Nanobody substitutions against a CsbD family protein

The target is a CsbD family protein from Chloroflexota.

Target sequence: MQRDGLWDQIAGKWKQIRGDIRTKWGQITDDDFEQIAGQRDKLAGKIQERYGVAREEAERQIDEWADELKRRV

Starting nanobody binder, numbered sequentially along the chain: QVQLQESGGGLVQAGGSLRLSCAASERTFSRYAMGWFRQGPGKEREFAAAITPSGRYTYYADSVKGRFTISRDNDKNTVYLQMNSLKPDDTAVYYCAARKSTNFINYSRAENYDYWGQGTQVTVSS

This is the structural model for those sequences.
């Protein structure tokens, strides 16, 4: 599955995955979660902000997490 | 508990190549980030290479970048370290390490890895 298709599934379930986001990235606040609203670019930006990493590394972390989430379902 | 078993170490002349393997006893191997660390004589253990659970992304210490390649085969529960252009300074015990991917990960820090192999000796002669 292409990364875009996997993210569409995640975005469609955004409110249901709050716990998974908070478990993976504990520094992402509830307010951050609402601002992100299922948008991959905003999640990457918040990870950069909260963890002090380059955008490329934030994207890598998201890619790996999305794959992990899919394997659990 | 994940058990890790390294192999492929040995004696090689400078400029030579070796391929290390690390077999894991874990059926959910694909959920683990894998790393190689090394400890030379009289030195502290240092990061060499790491690979993400999917195998899509790799990380290398500056001292080995361009010479070492980490890879994984999740069907065989095995991670590899291809070491080319070996130098005497690469002489070390090489350790395979594994970490379950549950939180934000800094792959280069040894304390982020939960399971470790026994190590395999690599000796590079002049």

Every structure and effect here is a prediction, and nothing comes from binding measurements.

1. Problem: Binder S30 in CDR1 grazes target R71, and T102 in CDR3 grazes target T23 and K24. What happens to binding with S30E+T102I? Solution: Binding probably improves, and this becomes the current lead. Both contacts stay light, while binder N103 now packs against target K24. Glutamate may suit the positive R71, but neither substitution is tested alone.

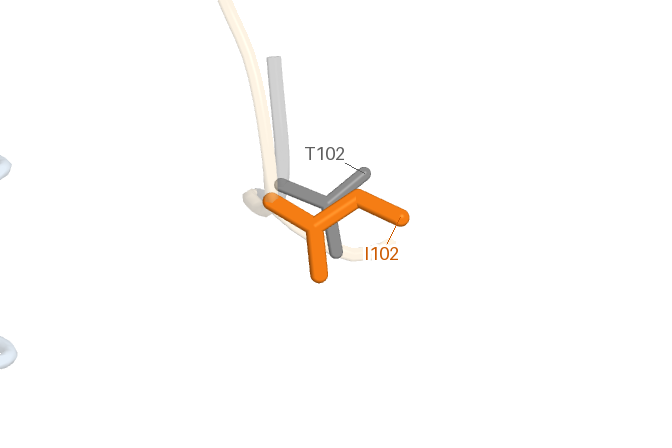
T102I, with no target residue close enough to draw; close-ups show old side chains gray, new ones orange and target residues blue. These views use one predicted model apiece and draw its polar contacts as dashes; only those that persist from model to model count as bonds in the text.

2. Problem: Binder Y59 in CDR2 hydrogen-bonds to and packs against target E57, while I102 brushes target T23 and K24. What is the likely effect of Y59H+I102L? Solution: Likely a large loss, so the lead stands. No reliable pose emerges. Histidine may be too short to replace tyrosine's hydroxyl contact.

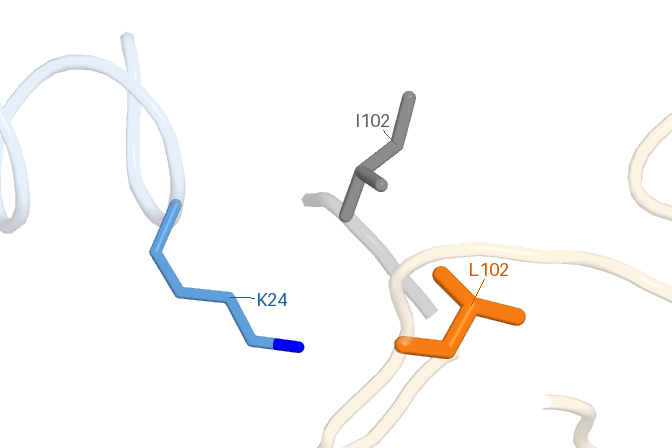
I102L near target K24, overlaid on the earlier pose.

3. Problem: In CDR3, binder K100 has no steady partner, and N103 packs against target K24 and shares a backbone hydrogen bond with it. Is K100L+N103T worse than the current lead? Solution: No, it is predicted to be better, and both substitutions carry forward. T103 keeps the bond without the packing, and L100 has no steady partner either. The new residues' contacts do not explain the gain; the loop's shape may matter.

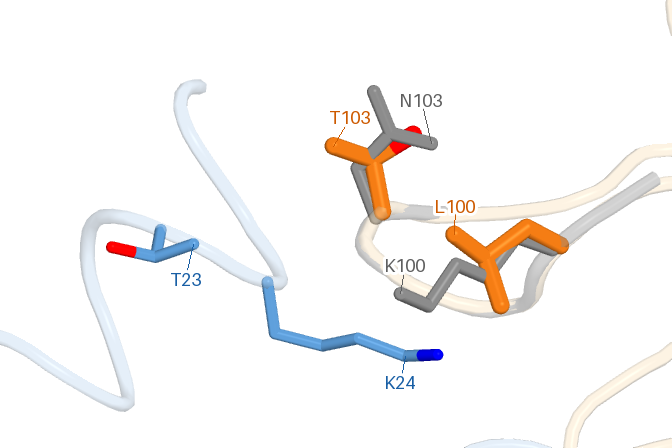
K100L+N103T with target T23 and K24.

4. Problem: Binder E30 now rests against target R71, and S54 in CDR2 hydrogen-bonds to target E64 through backbone and side chain. Is E30T+S54G favourable? Solution: No, it is predicted to be strongly unfavourable and is dropped. T30 only skims R71, and G54 only skims E64 and R71. Binder Y57 replaces P53 in packing against E64. Losing serine's hydroxyl and glutamate's charge plausibly costs binding.

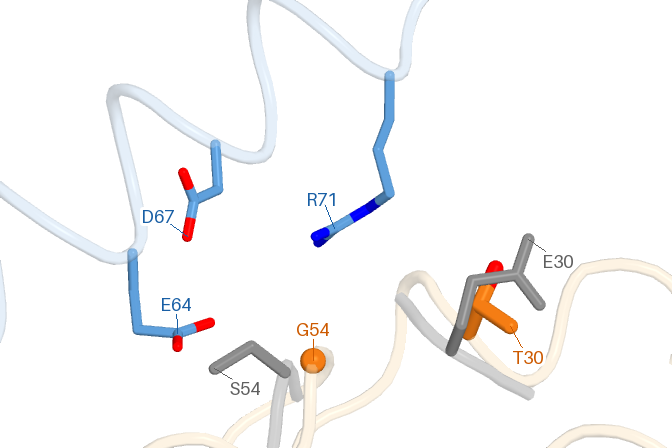
E30T+S54G with target E64, D67 and R71.

5. Problem: In CDR2, binder P53 packs against target E64, and R56 forms a salt bridge with target D67 while lying near the like-charged R3. What happens with P53E+R56P? Solution: Binding probably deteriorates sharply, and the lead stays. The binder cannot be placed reliably. The pair adds negative charge and removes positive charge beside an acidic helix, which likely hurts.

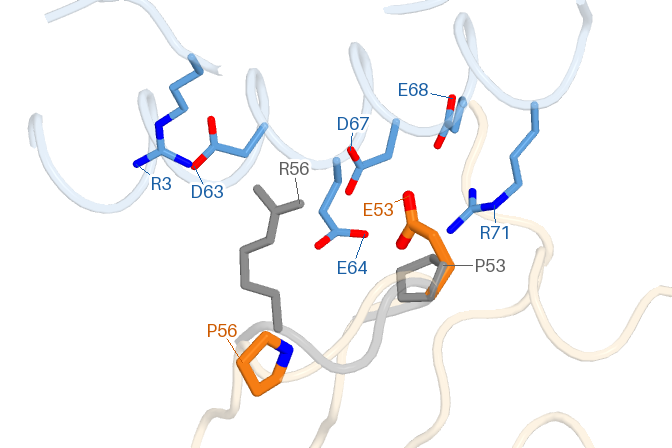
P53E+R56P overlaid on the earlier pose, near target E64 and D67.

6. Problem: Binder R56 pairs with target D67, while Y57 lies against target R60 and D63, hydrogen-bonding to the latter. What is the likely effect of R56H+Y57G? Solution: Likely a large loss, and the pair is discarded. The pose is uncertain. Histidine is mostly neutral and glycine has no side chain, so both salt bridge and ring packing presumably go.

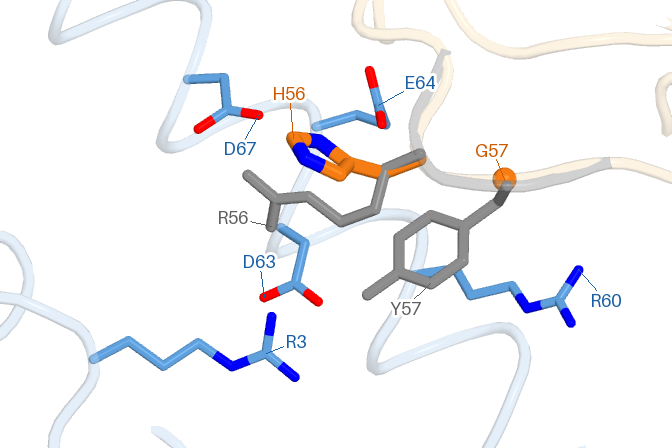
R56H+Y57G overlaid on the earlier pose, near target R60, D63 and D67.

7. Problem: Binder T58 in CDR2 and I105 in CDR3 make backbone hydrogen bonds with target R60 and Q61, respectively. Is T58D+I105D worse than the current lead? Solution: Yes, it is predicted to be far worse and is set aside. No dependable pose results. Aspartates may unsettle the loops presenting those bonds, or be repelled by the acidic helix.

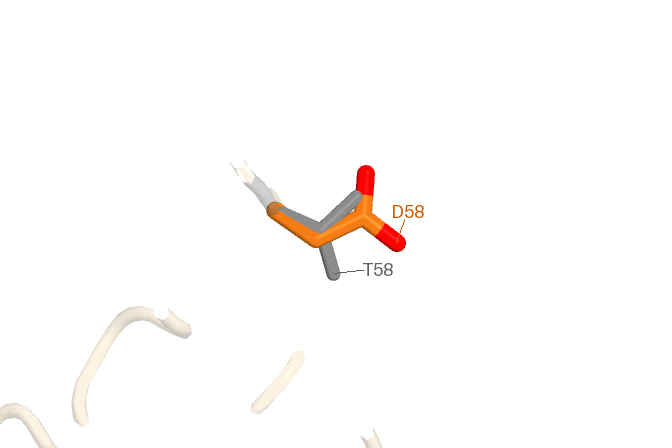
T58D overlaid on the earlier pose, with no target residue close enough to draw.

8. Problem: Binder A33 in CDR1 has no steady partner, and I102 lightly touches target T23 and K24. Is A33P+I102T favourable? Solution: No, it is predicted to be unfavourable, and the lead holds. T102 gains a backbone hydrogen bond with K24, but binder S101 loses its bond there. Binder R56 and Y57 gain contacts with target E64. P33 makes no steady contact, though proline could strain the fold.

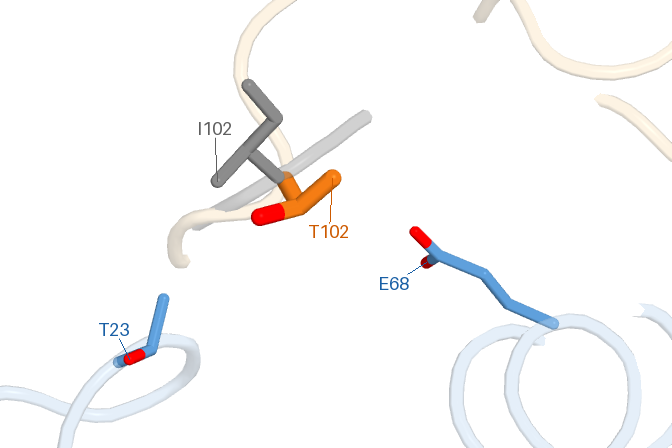
I102T with target T23 and E68.

9. Problem: Binder F104 in CDR3 nestles among target W25, Y51, V53 and Q61, its backbone bonded to that of K24; I102 grazes target T23 and K24. What happens with I102L+F104Q? Solution: Binding probably deteriorates greatly, so neither is kept. L102 stays peripheral. Q104 loses only V53, but binder T103 and I105 lose their backbone bonds to the target. Polar glutamine likely fills this largely hydrophobic pocket poorly.

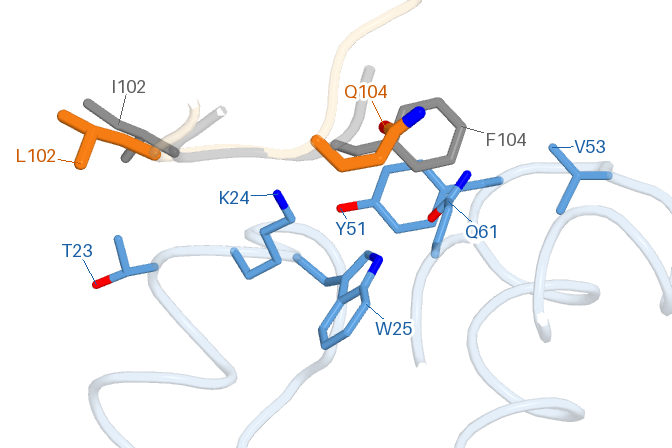
I102L+F104Q with target K24, W25, Y51, V53 and Q61.

10. Problem: Binder P53 sits against target E64, and Y57 against target R60 and D63. What is the likely effect of P53R+Y57N? Solution: Likely a large loss, leaving the lead unchanged. The placement is unreliable. Arginine's charge might suit E64, but proline's rigidity and tyrosine's broad ring may matter more.

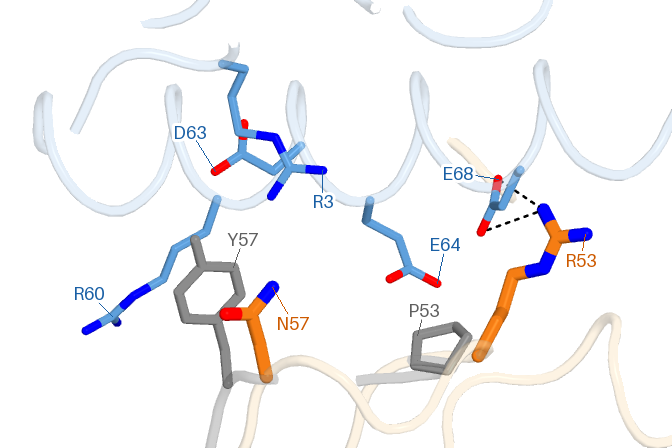
P53R+Y57N with target R60, D63 and E64.

11. Problem: In CDR3, binder I102 skims target T23 and K24, and S108 has no steady partner. Is I102W+S108N worse than the current lead? Solution: Yes, it is predicted to be much worse and is dropped. W102 gains a backbone bond with K24 and packs against target Q61 and E64; N108 stays unengaged. However, binder P53, T58 and S101 lose contacts with target E64, R60 and K24, respectively. The bulky ring may displace the binder.

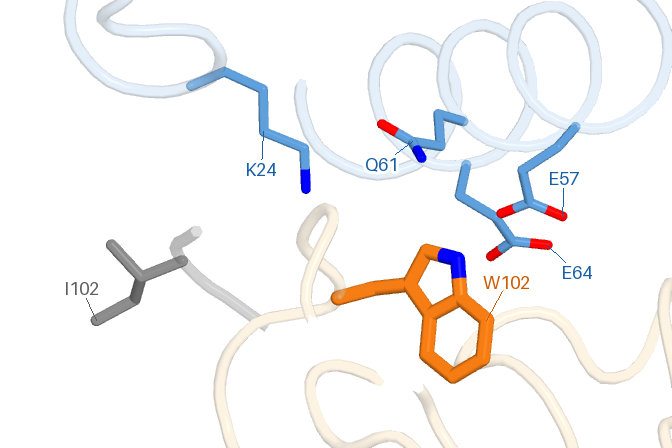
I102W with target K24, Q61 and E64, the old binder overlaid on the new pose.

12. Problem: Binder E30 packs against target R71, and S101 in CDR3 hydrogen-bonds to target K24 and E68. Is E30S+S101R favourable? Solution: No, it is predicted to be very unfavourable, and the lead remains. S30 only brushes R71, and R101 finds no steady partner. Binder T58 loses its bond to target R60, although R56 and Y57 gain contacts with target E64. Arginine may be too long for serine's niche.

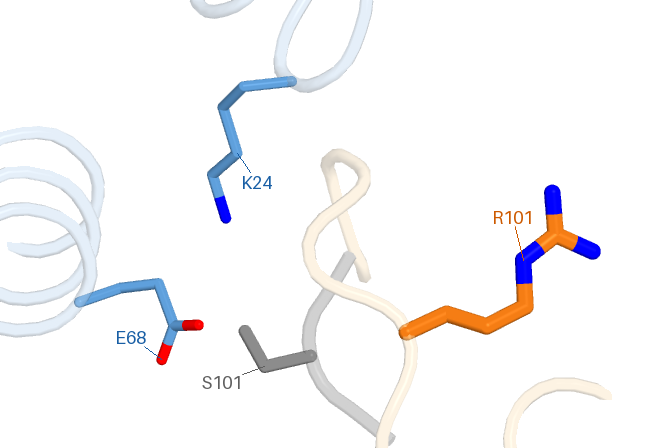
S101R with target K24 and E68.

13. Problem: Binder P53 contacts target E64, while Y57 covers target R60 and D63. What happens with P53V+Y57R? Solution: Binding probably deteriorates steeply, and neither carries forward. No trustworthy pose appears. Valine may loosen the loop, and arginine, though complementary to D63, would lie beside the positive R60.

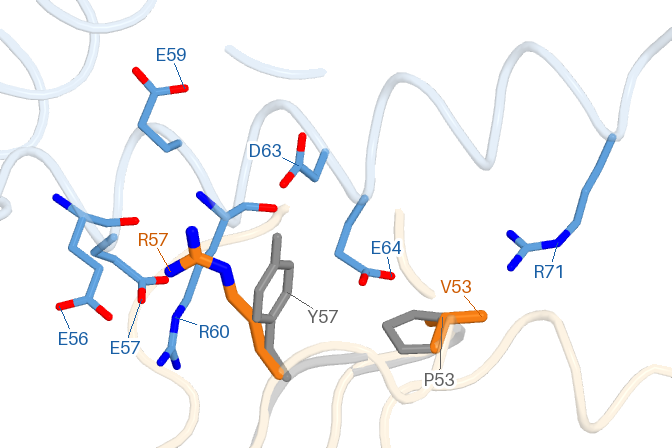
P53V+Y57R overlaid on the earlier pose, near target R60, D63 and E64.

14. Problem: Binder T52 in CDR2 hydrogen-bonds to and packs against target E64, while I102 grazes target T23 and K24. What is the likely effect of T52H+I102A? Solution: Likely a large loss, so the lead stays. The binding geometry is unresolved. Histidine may crowd a spot that fits a small hydroxyl, though alanine could contribute.

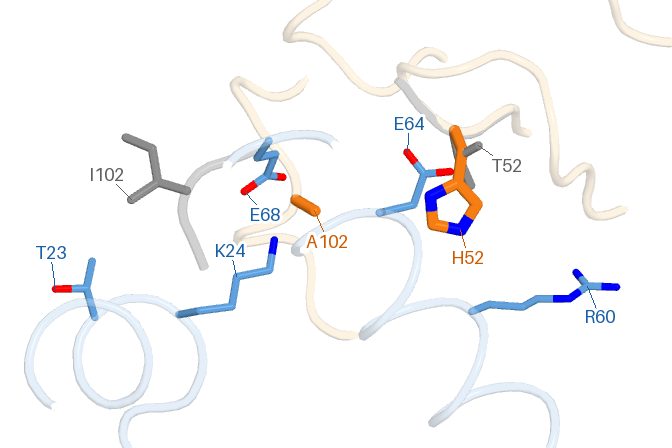
T52H+I102A overlaid on the earlier pose, near target K24 and E64.

15. Problem: Binder R56 forms a salt bridge with target D67 near R3, and I102 brushes target T23 and K24. Is R56H+I102Q worse than the current lead? Solution: Yes, it is predicted to be far worse and is discarded. H56 keeps only a hydrogen bond to D67, and Q102 remains marginal. The salt bridge may be worth more than relief from R3's repulsion.

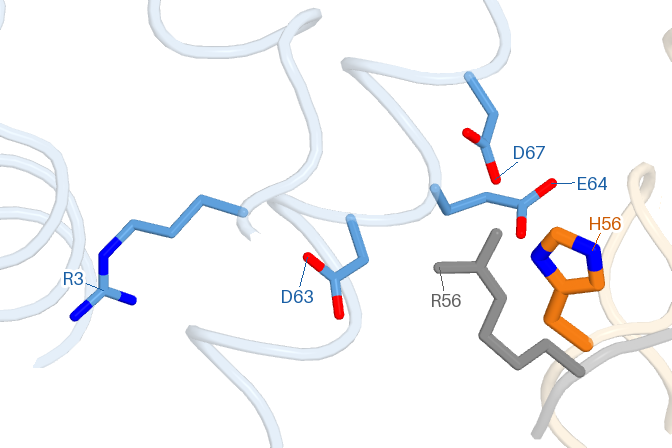
R56H with target R3, D63, E64 and D67.

16. Problem: Binder F104 fills the pocket of target W25, Y51, V53 and Q61, while Y107 in CDR3 skims target E57, Q61 and E64. Is F104Q+Y107W favourable? Solution: No, it is predicted to be highly unfavourable, and the lead holds. No credible pose forms. Removing the phenyl ring is again suspect, and tryptophan may add crowding.

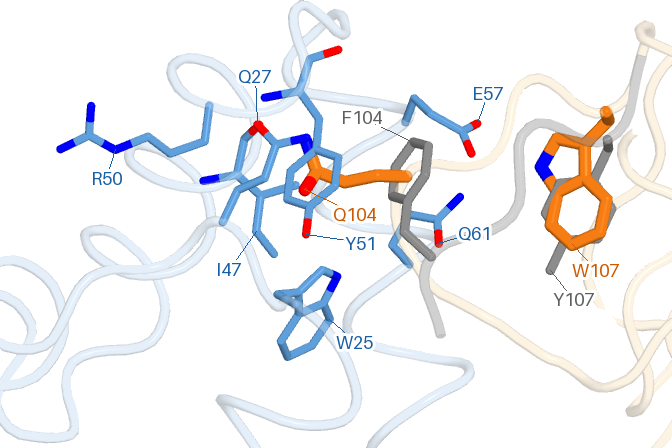
F104Q+Y107W overlaid on the earlier pose, near target W25, Y51 and Q61.

17. Problem: Binder Y59 hydrogen-bonds to target E57, and S101 to target K24 and E68. What happens with Y59H+S101N? Solution: Binding probably deteriorates markedly, and both are dropped. The pose is doubtful. Both new residues can hydrogen-bond, but their reach and geometry may not suit these partners.

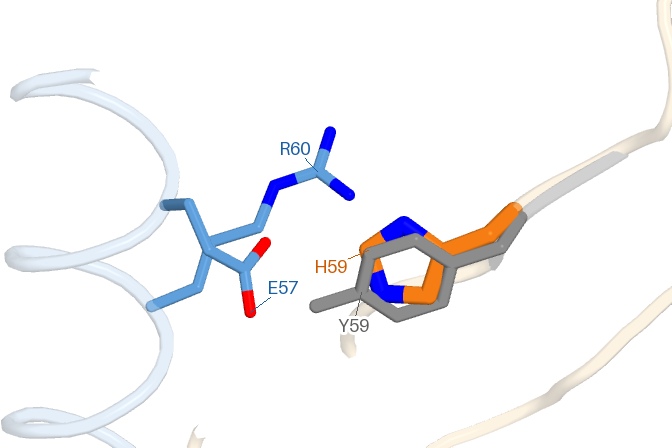
Y59H overlaid on the earlier pose, near target E57 and R60.

18. Problem: Binder Y57 packs against target R60 and D63, and Y59 against target E57, each also making a hydrogen bond. What is the likely effect of Y57D+Y59R? Solution: Likely a large loss, leaving the lead in place. The complex cannot be modelled reliably. Arginine might pair with E57, but both rings are gone and aspartate may repel D63.

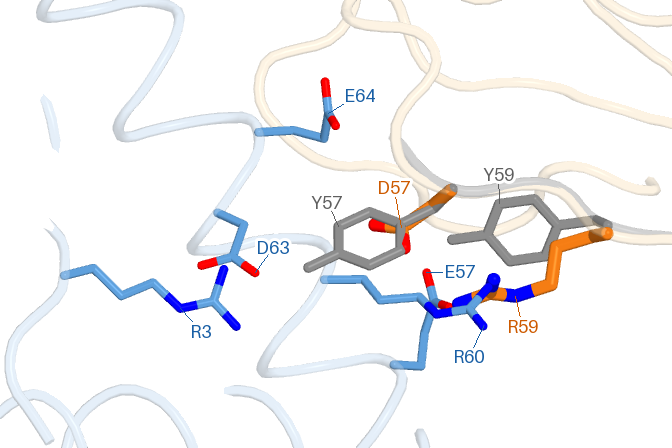
Y57D+Y59R overlaid on the earlier pose, near target E57, R60 and D63.

The best design overall comes from trial 3 and carries S30E+K100L+T102I+N103T. It is predicted to bind far better than the start, with moderate confidence in its interface.

Final sequence: QVQLQESGGGLVQAGGSLRLSCAASERTFERYAMGWFRQGPGKEREFAAAITPSGRYTYYADSVKGRFTISRDNDKNTVYLQMNSLKPDDTAVYYCAARLSITFINYSRAENYDYWGQGTQVTVSS

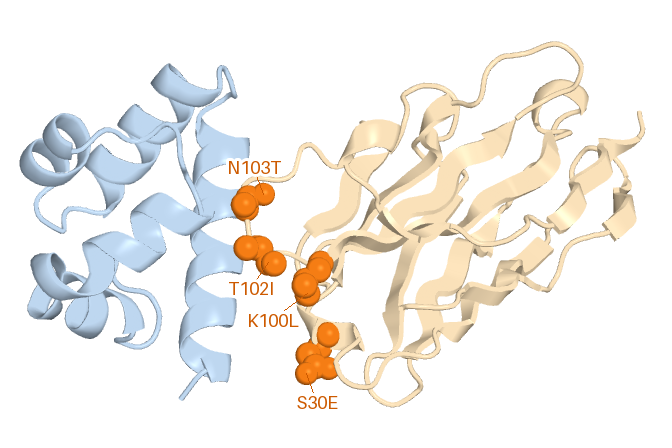
The final complex, with the target pale blue, the binder pale orange and changed side chains as orange spheres.

Because substitutions always come in pairs, each position's preference is an inference. Along the target's acidic helix, the predictions favour small hydroxyl residues at binder 52 and 54 for target E64, proline between them, arginine at 56 for target D67, and tyrosines at 57 and 59 for target R60, D63 and E57. In CDR3, they favour phenylalanine at 104 in the target's W25, Y51 and V53 pocket, and serine at 101 between target K24 and E68. Backbone bonds from binder T58, T103, F104 and I105 complete the interface.

The predicted gains come from its margins: glutamate at binder 30 near target R71, leucine at 100, isoleucine at 102 and threonine at 103. The predictions argue against removing the aromatic rings, adding acids at 53, 57, 58 or 105, or adding bulk at 52, 101 or 102, even where a larger side chain makes new contacts.